How does an antibody grip a surface that is both positively charged and greasy? The site on this bacterial HicA family toxin, from a type II toxin-antitoxin system, mixes arginines with nonpolar side chains and stretches of accessible backbone. A binder has to accommodate all of them within a small area.

The target sequence is: MKLPRDLSGTEVARRLARHYGYRVTRTRGSHMTVTLTARGEDHQVTVPRHRDVRIGTLNAIIADVAAFLGLPKQAVCDTLFG

The starting antibody Fv is: VH: EVQLVESGGGLVQPGGSLRLSCAASGFTFSNYIMSWVRQAPGKGLEWVSVIFFRGDTDYADSVKGRFTISRHNSKNTLYLQMNSLRAEDTAVYYCARGPGYFDVWGQGTTVTVSS VL: DIVMTQSPSFLSASVGDRVTITCRASQGIGENLAWYQQKPGKAPKLLIYAADELESGVPSRFSGSGSGTEFTLTISSLQPEDFATYYCQQAFDQRSLTFGQGTKLEIK

A model of the two together, with the target as the first chain:
């Protein structure tokens, strides 16, 4: 799975909003919380606001989102970045 | 080319039922959240329902219990089963891609509920 | 429900004019707002998402701004193809998405 190296956390949050409906519900210091309500529950994901989100952090965010949505990680990656 | 094409609209009496279909092409349908949005004659847009990848759904209160959204991923088709139709359900029904930012729309199919 | 109120409901303008349409939410929605353009007999077209992000393929004369409860759509130099109805829409409450009532933009 190839991940982009030059994305800010703000751009990651905007793509999650754009494609899946995650919305920023909390901003604290260097982190945002984005939330999607589905299946009768809130799924919250912490996204760093850093200019260049580290590849390991981006991969963890994608895995978390994919698990909640019931999608393969590659499908989420393709949708967000493809 | 990304495309959505609705069908199944028509004239029905109050209390009747109708099933709308939306054929998707040009993208991996199973990877996208899909919605129905409607527009009554001369009125604004109203979100109707959403379906996620594995069949999780939500509905506007105005249609909950009467409408059922479903999808058949291998056929690239979205459905809206409309039961117990009322005059206020008269609208153009659009198939739309997305949970809240609707970046692809069909041209719509017209449903008229009238005695 | 989050009520979205657009202003004005009708706007008359000339080609080349700068046009501003406003949208107010009945509660804070952060930046979770879209703008759509709709021409008669056609489906809506997404112009702006996340309050200020231009959708791919949309001319740069369109721009969006705002957060919280107040938002604007601006057309910097109106073109003949821009005469349409414009809708704002909140994407914050996913269980009850709502649109503004629309702003019809007419040629003067």
């Amino acid at each position: 799975m190839k991940l982009p190296r030059d994305l800010s956390g703000t751009e990651v949050a905007r793509r999650l909003a754009r494609h899946y409906g995650y919305r920023v519900t909390r901003t604290r210091g260097s982190h945002m919380t984005v939330t999607l309500t589905a299946r009768g529950e809130d799924h919250q994901v912490t996204v760093p606001r850093h200019r260049d989100v580290r590849i390991g952090t981006l991969n963890a965010i994608i895995a978390d989102v994919a698990a909640f949505l019931g999608l393969p990680k590659q499908a989420v990656c393709d949708t967000l970045f493809g | 080319e990304v495309q959505l094409v609705e069908s199944g609209g028509g004239l029905v009496q109050p209390g009747g039922s109708l099933r709308l279909s939306c054929a998707a092409s040009g993208f991996t349908f199973s990877n996208y959240i899909m919605s129905w949005v409607r527009q009554a004659p001369g009125k604004g847009l109203e979100w109707v329902s959403v379906i996620f990848f594995r069949g999780d759904t939500d509905y506007a209160d105005s249609v909950k219990g009467r409408f059922t959204i479903s999808r058949h991923n291998s056929k690239n088709t979205l459905y809206l089963q409309m039961n117990s139709l009322r005059a206020e359900d008269t609208a153009v029904y659009y198939c739309a891609r997305g949970p809240g930012y609707f970046d692809v729309w069909g041209q719509g199919t017209t449903v008229t509920v009238s005695s | 429900d989050i009520v979205m109120t657009q202003s004005p409901s009708f706007l008359s303008a000339s080609v080349g004019d700068r046009v501003t349409i406003t949208c107010r939410a009945s509660q804070g929605i952060g930046e979770n707002l879209a703008w759509y353009q709709q021409k008669p007999g056609k489906a809506p077209k997404l112009l702006i998402y996340a309050a200020d992000e231009l959708e791919s393929g949309v001319p740069s004369r369109f721009s969006g701004s705002g957060s919280g409860t107040e938002f604007t759509l601006t057309i910097s130099s109106l073109q003949p193809e821009d005469f349409a109805t414009y809708y704002c829409q909140q994407a914050f409450d996913q269980r009850s998405l709502t649109f503004g009532q629309g702003t019809k933009l007419e040629i003067k």

Every structure and outcome described here is calculated, and none is measured. Numbering runs sequentially along each chain and follows no antibody scheme. Antibody residues are marked heavy or light, and unmarked residues belong to the target.

At the start, light Glu31, light Asp52 and light Glu53 form salt bridges with Arg14. Heavy Asp103 and light Glu55 pair with Arg18, and heavy Asp56 with Arg39, while nonpolar heavy-chain residues cover Tyr20, Leu36, Leu69 and Leu71. Each design is made from and compared with the baseline, meaning the best design so far.

What does heavy Pro99Leu do in CDR-H3?

It is predicted to be harmless but no help, so the baseline stays. Proline rests against His19, Tyr20 and Gly21, whereas leucine only grazes Ala17, Gly21 and Leu36. The proline's closer fit appears dispensable.

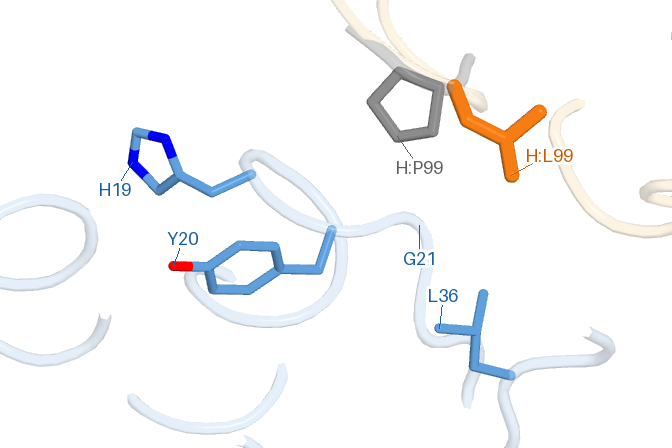
Heavy Pro99Leu is shown with the old side chain gray, the new one orange, and target His19, Tyr20, Gly21 and Leu36 blue. Only one of the repeated predictions is pictured each time, with dashes for its possible hydrogen bonds; the discussion ignores those that don't recur across predictions.

How does a polar residue fare there, with heavy Pro99Gln?

It performs about as well as the baseline in silico and is not kept. Glutamine makes only glancing contact with Ala17, Tyr20, Gly21, Leu36 and Thr37. Light Asn32 and light Gln94 gain contact with Arg23, while light Glu31 and light Asp52 lose their salt bridges to Arg14, shifts that may offset each other.

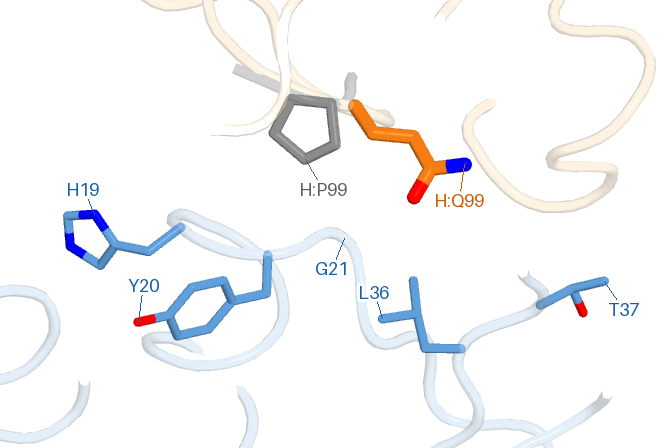
Heavy Pro99Gln is shown with target His19, Tyr20, Gly21, Leu36 and Thr37.

What follows from heavy Phe53Trp in CDR-H2?

The design is a poorer predicted binder and is set aside. Tryptophan keeps the phenylalanine's contacts with Tyr20, Leu69 and Leu71 and adds Leu36. However, heavy Ile33 loses Tyr20, and light Glu31 loses its salt bridge to Arg14. The larger ring may make room for itself at its neighbours' expense.

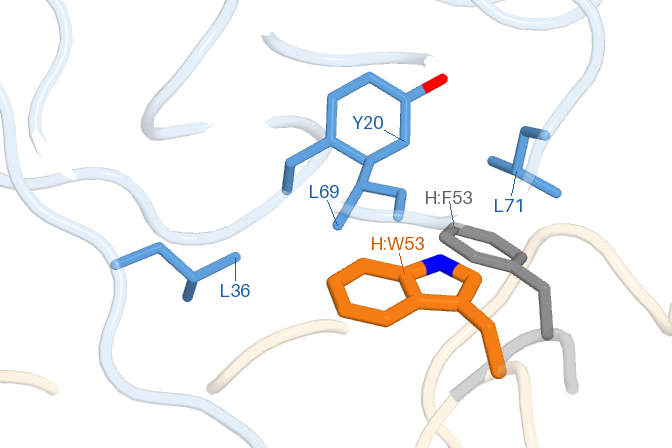
Heavy Phe53Trp is shown with target Tyr20, Leu36, Leu69 and Leu71.

What if heavy Pro99Leu comes with the framework change light Tyr49Trp?

The pair outperforms the baseline in silico, and both changes carry forward. Tyrosine lies against Arg18, while tryptophan reaches both Arg14 and Arg18. The leucine again sits loosely, and heavy Asp103 loses its packing against Arg18. Since the leucine alone makes no difference, the tryptophan is the likelier source of the gain, perhaps because a broad aromatic face suits arginine's flat, charged end.

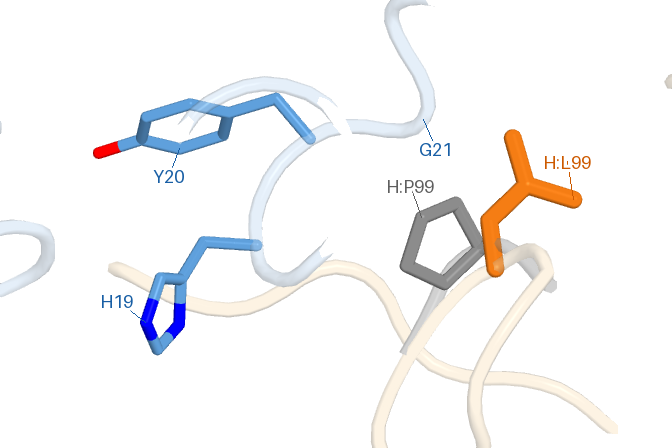
Heavy Pro99Leu is shown with target His19, Tyr20 and Gly21.

How do heavy Asp56Gly in CDR-H2 and light Glu31Ile in CDR-L1 fare together?

They are predicted to be harmful and are dropped. Glycine gives up the salt bridge to Arg39, and isoleucine gives up the one to Arg14 without finding a lasting contact. Heavy Asp103 settles back against Arg18. Lost charge pairing is a plausible cause, though neither change can be blamed individually.

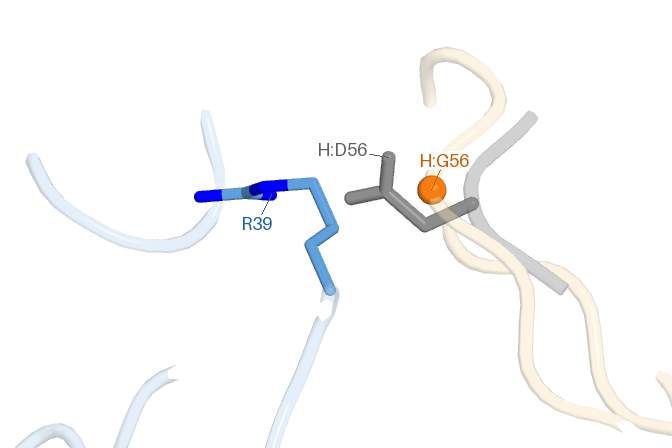
Heavy Asp56Gly is shown with target Arg39.

What about light Glu31Phe with light Phe92Lys in CDR-L3?

This design underperforms in silico, leaving the baseline in place. The new phenylalanine has no stable partner to replace the Arg14 salt bridge. Light Phe92 lies against Arg23 and makes a backbone hydrogen bond to it, but lysine scarcely reaches that arginine, possibly because like charges repel. Heavy-chain contacts with Ala17, Leu36 and Gly70 also disappear.

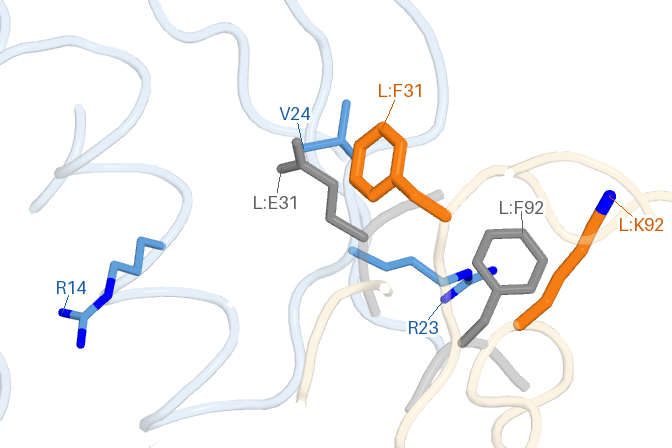
Light Glu31Phe and light Phe92Lys are shown with target Arg14, Arg23 and Val24.

What happens with heavy Phe53Pro?

It gives a better predicted binder, which becomes the baseline. Proline keeps Leu71 but gives up Tyr20 and Leu69. Heavy Asp103 regains close contact with Arg18 as heavy Tyr101 loses it, and light Gln94 leaves Leu36. These contacts do not explain the gain. One possibility is that a smaller nonpolar residue lets the loop seat more comfortably than an aromatic ring does.

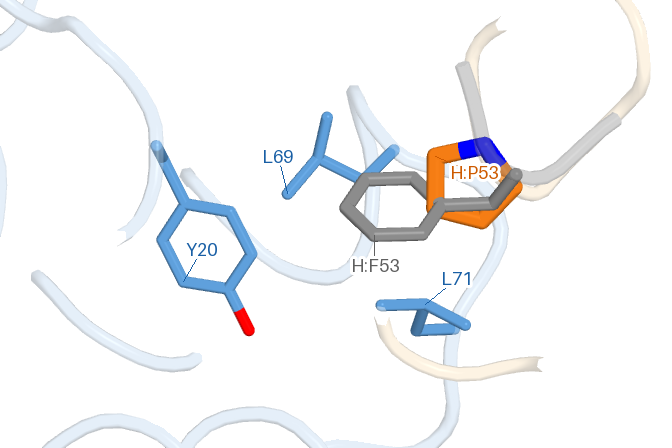
Heavy Phe53Pro is shown with target Tyr20, Leu69 and Leu71.

How does the interface respond to heavy Ile33Arg in CDR-H1?

The change is predicted to be very harmful and is discarded. Arginine touches Tyr20, as isoleucine does, and adds a hydrogen bond to its backbone, but light Gln94 loses its hydrogen bond and packing with Arg23. A long, polar side chain may fit badly in this largely nonpolar spot.

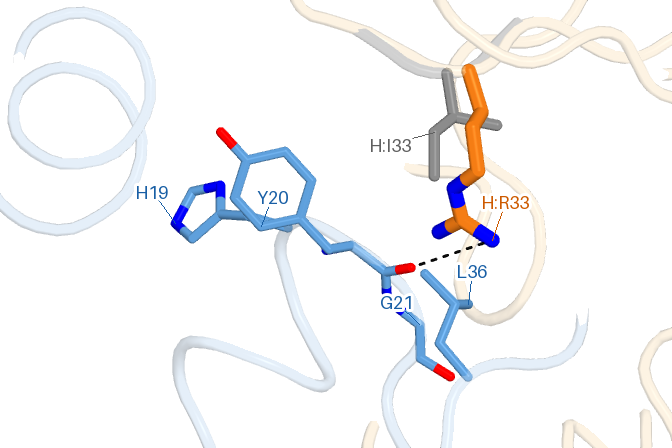
Heavy Ile33Arg is shown with target His19, Tyr20, Gly21 and Leu36.

What comes of exchanging aromatics, with heavy Phe52Trp in CDR-H2 and light Phe92Tyr?

The result is a far poorer predicted binder, and neither change is kept. Heavy Phe52 meets Leu36 and Ala38, whereas tryptophan retains only Ala38. The tyrosine preserves the existing contacts with Arg23, although light Gln94 no longer rests against that residue. The contacts cast more suspicion on the tryptophan, but neither change is tested alone.

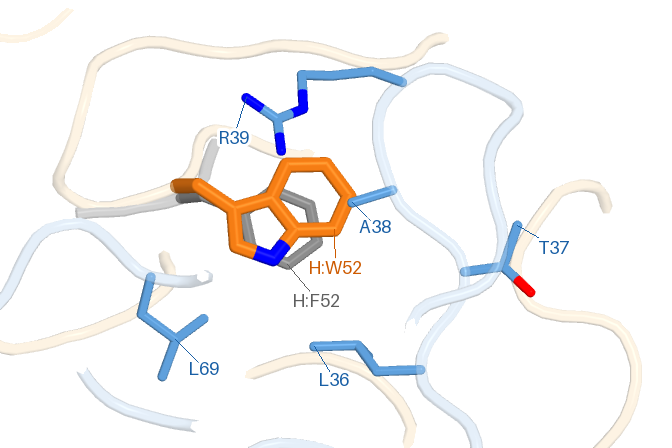
Heavy Phe52Trp is shown with target Leu36, Thr37, Ala38, Arg39 and Leu69.

What do heavy Tyr32Phe in CDR-H1 and heavy Asp103Asn in CDR-H3 do?

Together they are predicted to be harmless, with no gain to carry forward. Phenylalanine loosens the tyrosine's contact with Thr79, and asparagine stays against Arg18 without the salt bridge. Light Gln94 also loses packing with Arg23. New contacts may compensate: heavy Asn31 with Leu71, heavy Phe52 with Leu69, and heavy Tyr101 with Arg18.

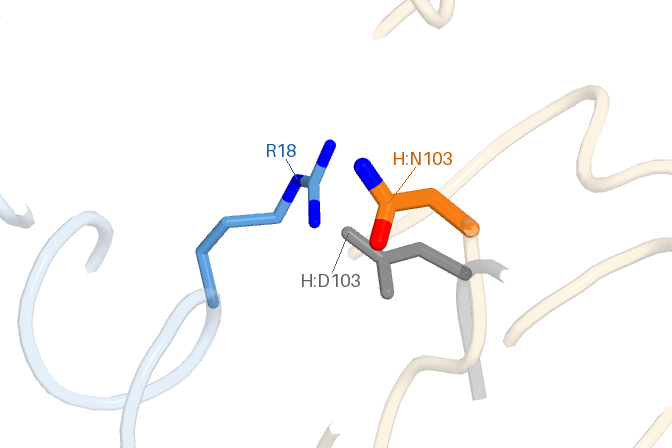
Heavy Asp103Asn is shown with target Arg18.

How does heavy Arg54Tyr in CDR-H2 compare?

It underperforms the baseline in silico, so arginine stays. Arginine lies along Leu69 and Gly70, while tyrosine keeps only Gly70. Heavy Phe52 picks up Leu69 and light Gln94 picks up Leu36, so the contacts offer no clear account of the decline.

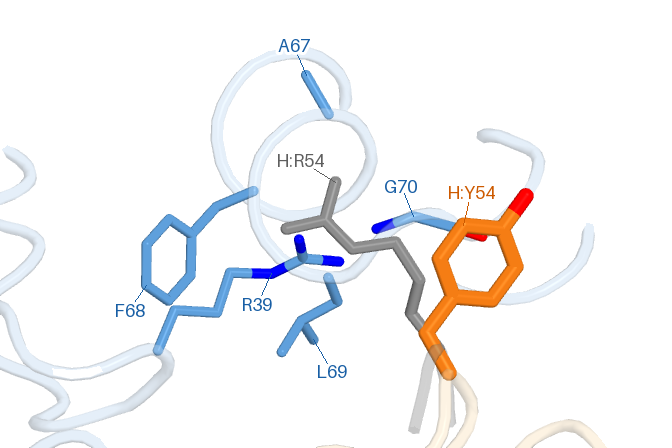
Heavy Arg54Tyr is shown with target Arg39, Ala67, Phe68, Leu69 and Gly70.

And next door, what about heavy Gly55Glu?

Predicted binding is about the same, and the baseline stands. Neither glycine nor glutamate holds a contact with the target. Even near an arginine-rich surface, an added negative charge seems to offer little without a partner.

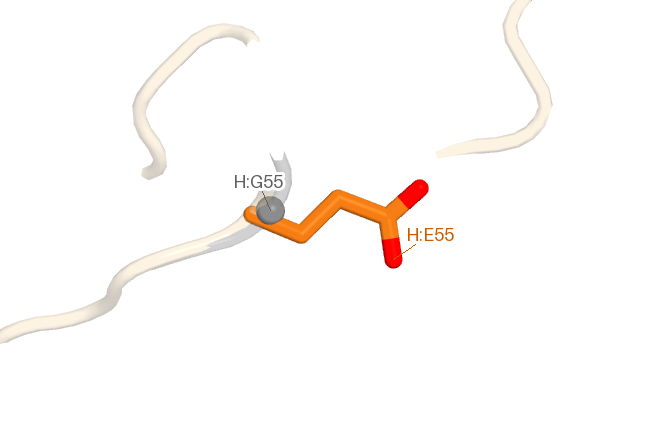
Heavy Gly55Glu is shown with no target residue near enough to draw.

What is the effect of light Gly30Phe in CDR-L1?

It is predicted to be helpful and joins the baseline. Glycine has no lasting contact, whereas phenylalanine lies along the strand residues Val24, Thr25, Arg26 and Thr27. Light Glu31 now touches Val24, and light Asn32 hydrogen bonds to its backbone. In exchange, light Phe92 loses packing with Arg23, light Gln94 loses its hydrogen bond to Gly21, and heavy Arg54 comes near the like-charged Arg39. Covering the strand apparently outweighs these costs.

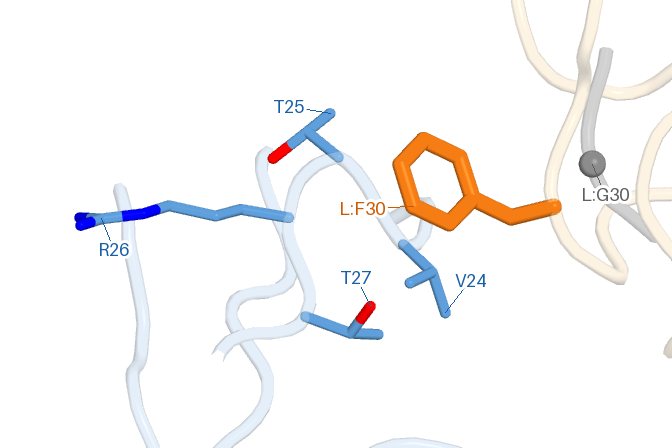
Light Gly30Phe is shown with target Val24, Thr25, Arg26 and Thr27.

What happens when the CDR-H2 proline is replaced, in heavy Pro53Ile?

The design roughly matches the baseline in silico, and proline stays. Both residues contact Leu71. With isoleucine, heavy Asn31 also reaches Leu71, and heavy Arg54 hydrogen bonds to the backbone of Ala67 and Phe68. The tie suggests that modest size matters more here than proline's rigid backbone.

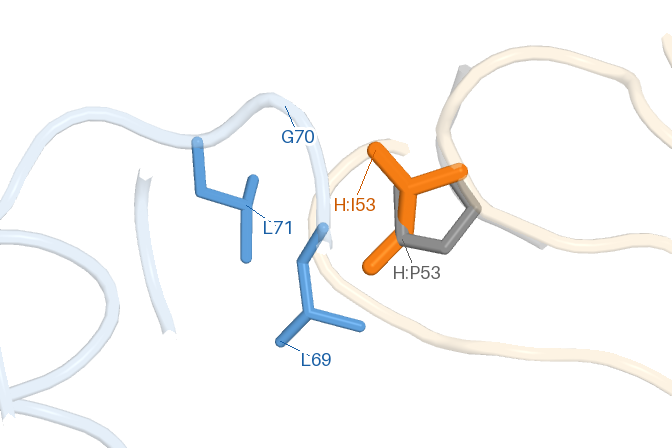
Heavy Pro53Ile is shown with target Leu69, Gly70 and Leu71.

How does CDR-L1 take light Glu31Phe together with light Asn32Arg?

The pair underperforms by a wide margin in silico and is dropped. Phenylalanine forfeits the glutamate's Arg14 salt bridge and Val24 contact. Arginine stays against Arg23 but leaves Val24, hydrogen bonding to the Tyr22 backbone instead. Light Phe30 loses Val24 and Thr25. The loop seems to lose much of its hold on the strand, even though light Gln94 recovers its bond to Gly21.

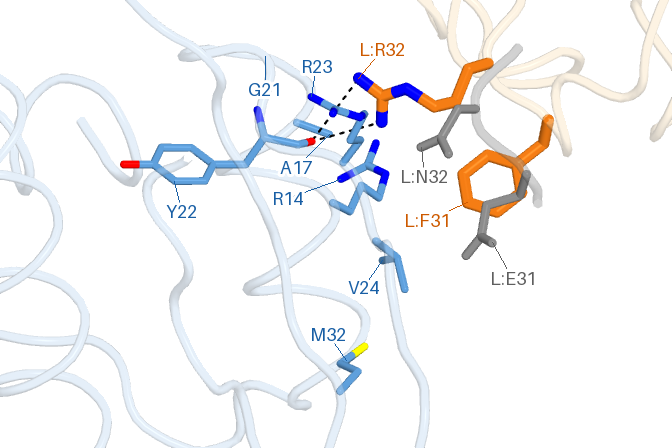
Light Asn32Arg and light Glu31Phe are shown with target residues including Arg14, Tyr22, Arg23 and Val24.

What does heavy Ile33Tyr do?

It makes a much poorer predicted binder, so isoleucine remains. Tyrosine keeps the Tyr20 contact, hydrogen bonds to that residue's backbone and adds Leu36, none of which explains the loss. Arginine makes the same kind of bond here and also fares badly, suggesting that extra bulk or a buried polar group costs more than the bond returns.

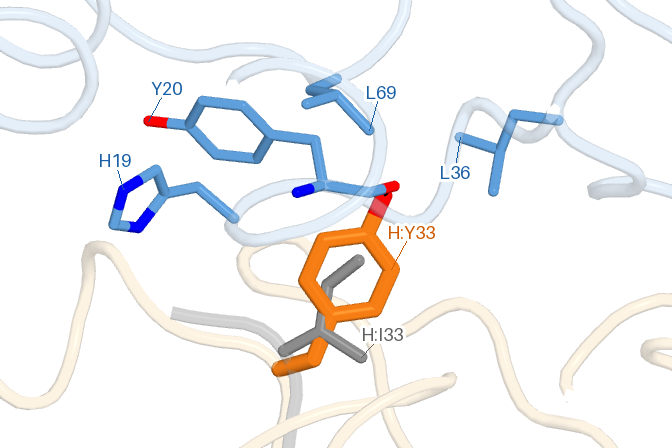
Heavy Ile33Tyr is shown with target His19, Tyr20, Leu36 and Leu69.

How does light Phe92Leu fare?

It is predicted to be harmless, without displacing the baseline. Leucine loses the ring's contact with Thr25 but keeps the backbone hydrogen bond to Arg23. In this setting the aromatic ring appears optional.

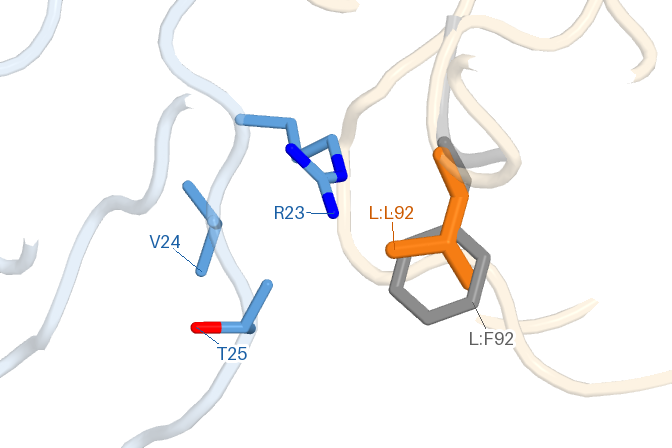
Light Phe92Leu is shown with target Arg23, Val24 and Thr25.

What results from heavy Asp103Tyr with light Glu31Asp?

The design underperforms in silico and is not kept. Tyrosine touches Arg18 but cannot form the salt bridge. The shorter aspartate still pairs with Arg14 but loses Val24, as does light Asn32, while heavy Arg54 gains a hydrogen bond to the Ala67 backbone. The earlier design with heavy Asn103 tolerates losing the same salt bridge, so tyrosine's bulk or the looser strand contact may matter more.

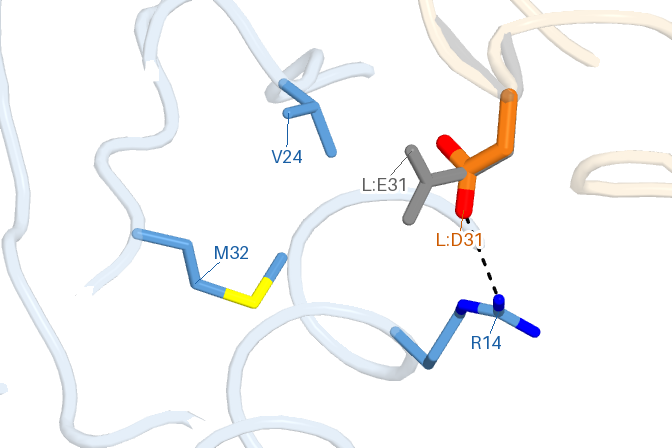
Light Glu31Asp is shown with target Arg14, Val24 and Met32.

Which design is best overall?

It combines heavy Phe53Pro, heavy Pro99Leu, light Gly30Phe and light Tyr49Trp. It is a far better predicted binder than the start, and its interface is modelled with confidence.

Its sequence is: VH: EVQLVESGGGLVQPGGSLRLSCAASGFTFSNYIMSWVRQAPGKGLEWVSVIFPRGDTDYADSVKGRFTISRHNSKNTLYLQMNSLRAEDTAVYYCARGLGYFDVWGQGTTVTVSS VL: DIVMTQSPSFLSASVGDRVTITCRASQGIFENLAWYQQKPGKAPKLLIWAADELESGVPSRFSGSGSGTEFTLTISSLQPEDFATYYCQQAFDQRSLTFGQGTKLEIK

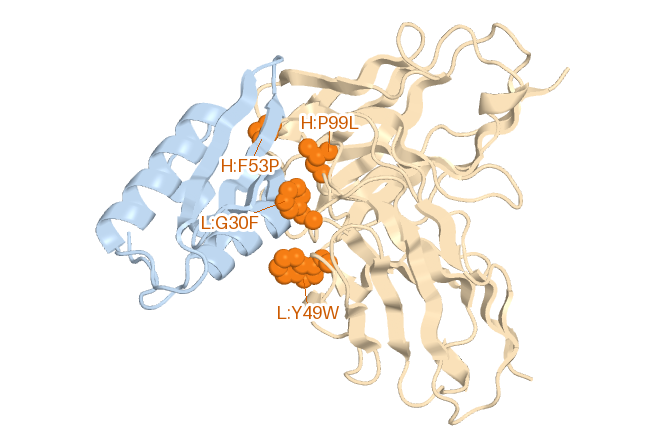
The whole final complex is shown with the target pale blue, the antibody pale orange, and side chains that differ from the start as orange spheres.

What does this target want from a binder?

Around the target's arginines, the predictions favor acids placed to form salt bridges: light Glu31, light Asp52 and light Glu53 for Arg14, light Glu55 and the apparently less essential heavy Asp103 for Arg18, and heavy Asp56 for Arg39. They also favor the broad ring of light Trp49 across Arg14 and Arg18. Along the strand from Arg23 to Thr27, they favor an aromatic at light 30, supported by hydrogen bonds from light Asn32, light Gln94 and the backbone of light 92.

On the nonpolar patch, the predictions favor restraint in size, with isoleucine at heavy 33 against Tyr20 and proline or isoleucine at heavy 53 against Leu71. Heavy Phe52 and heavy Arg54 are best left in place, while heavy 55 and heavy 99 tolerate the replacements tried.

They argue against large polar side chains at heavy 33, aromatics at heavy 53 and tyrosine at heavy 54. Replacing light Glu31 also looks risky, although that is only ever tried alongside another change. An added contact is most promising when it covers free target surface without crowding a part of the interface that already fits.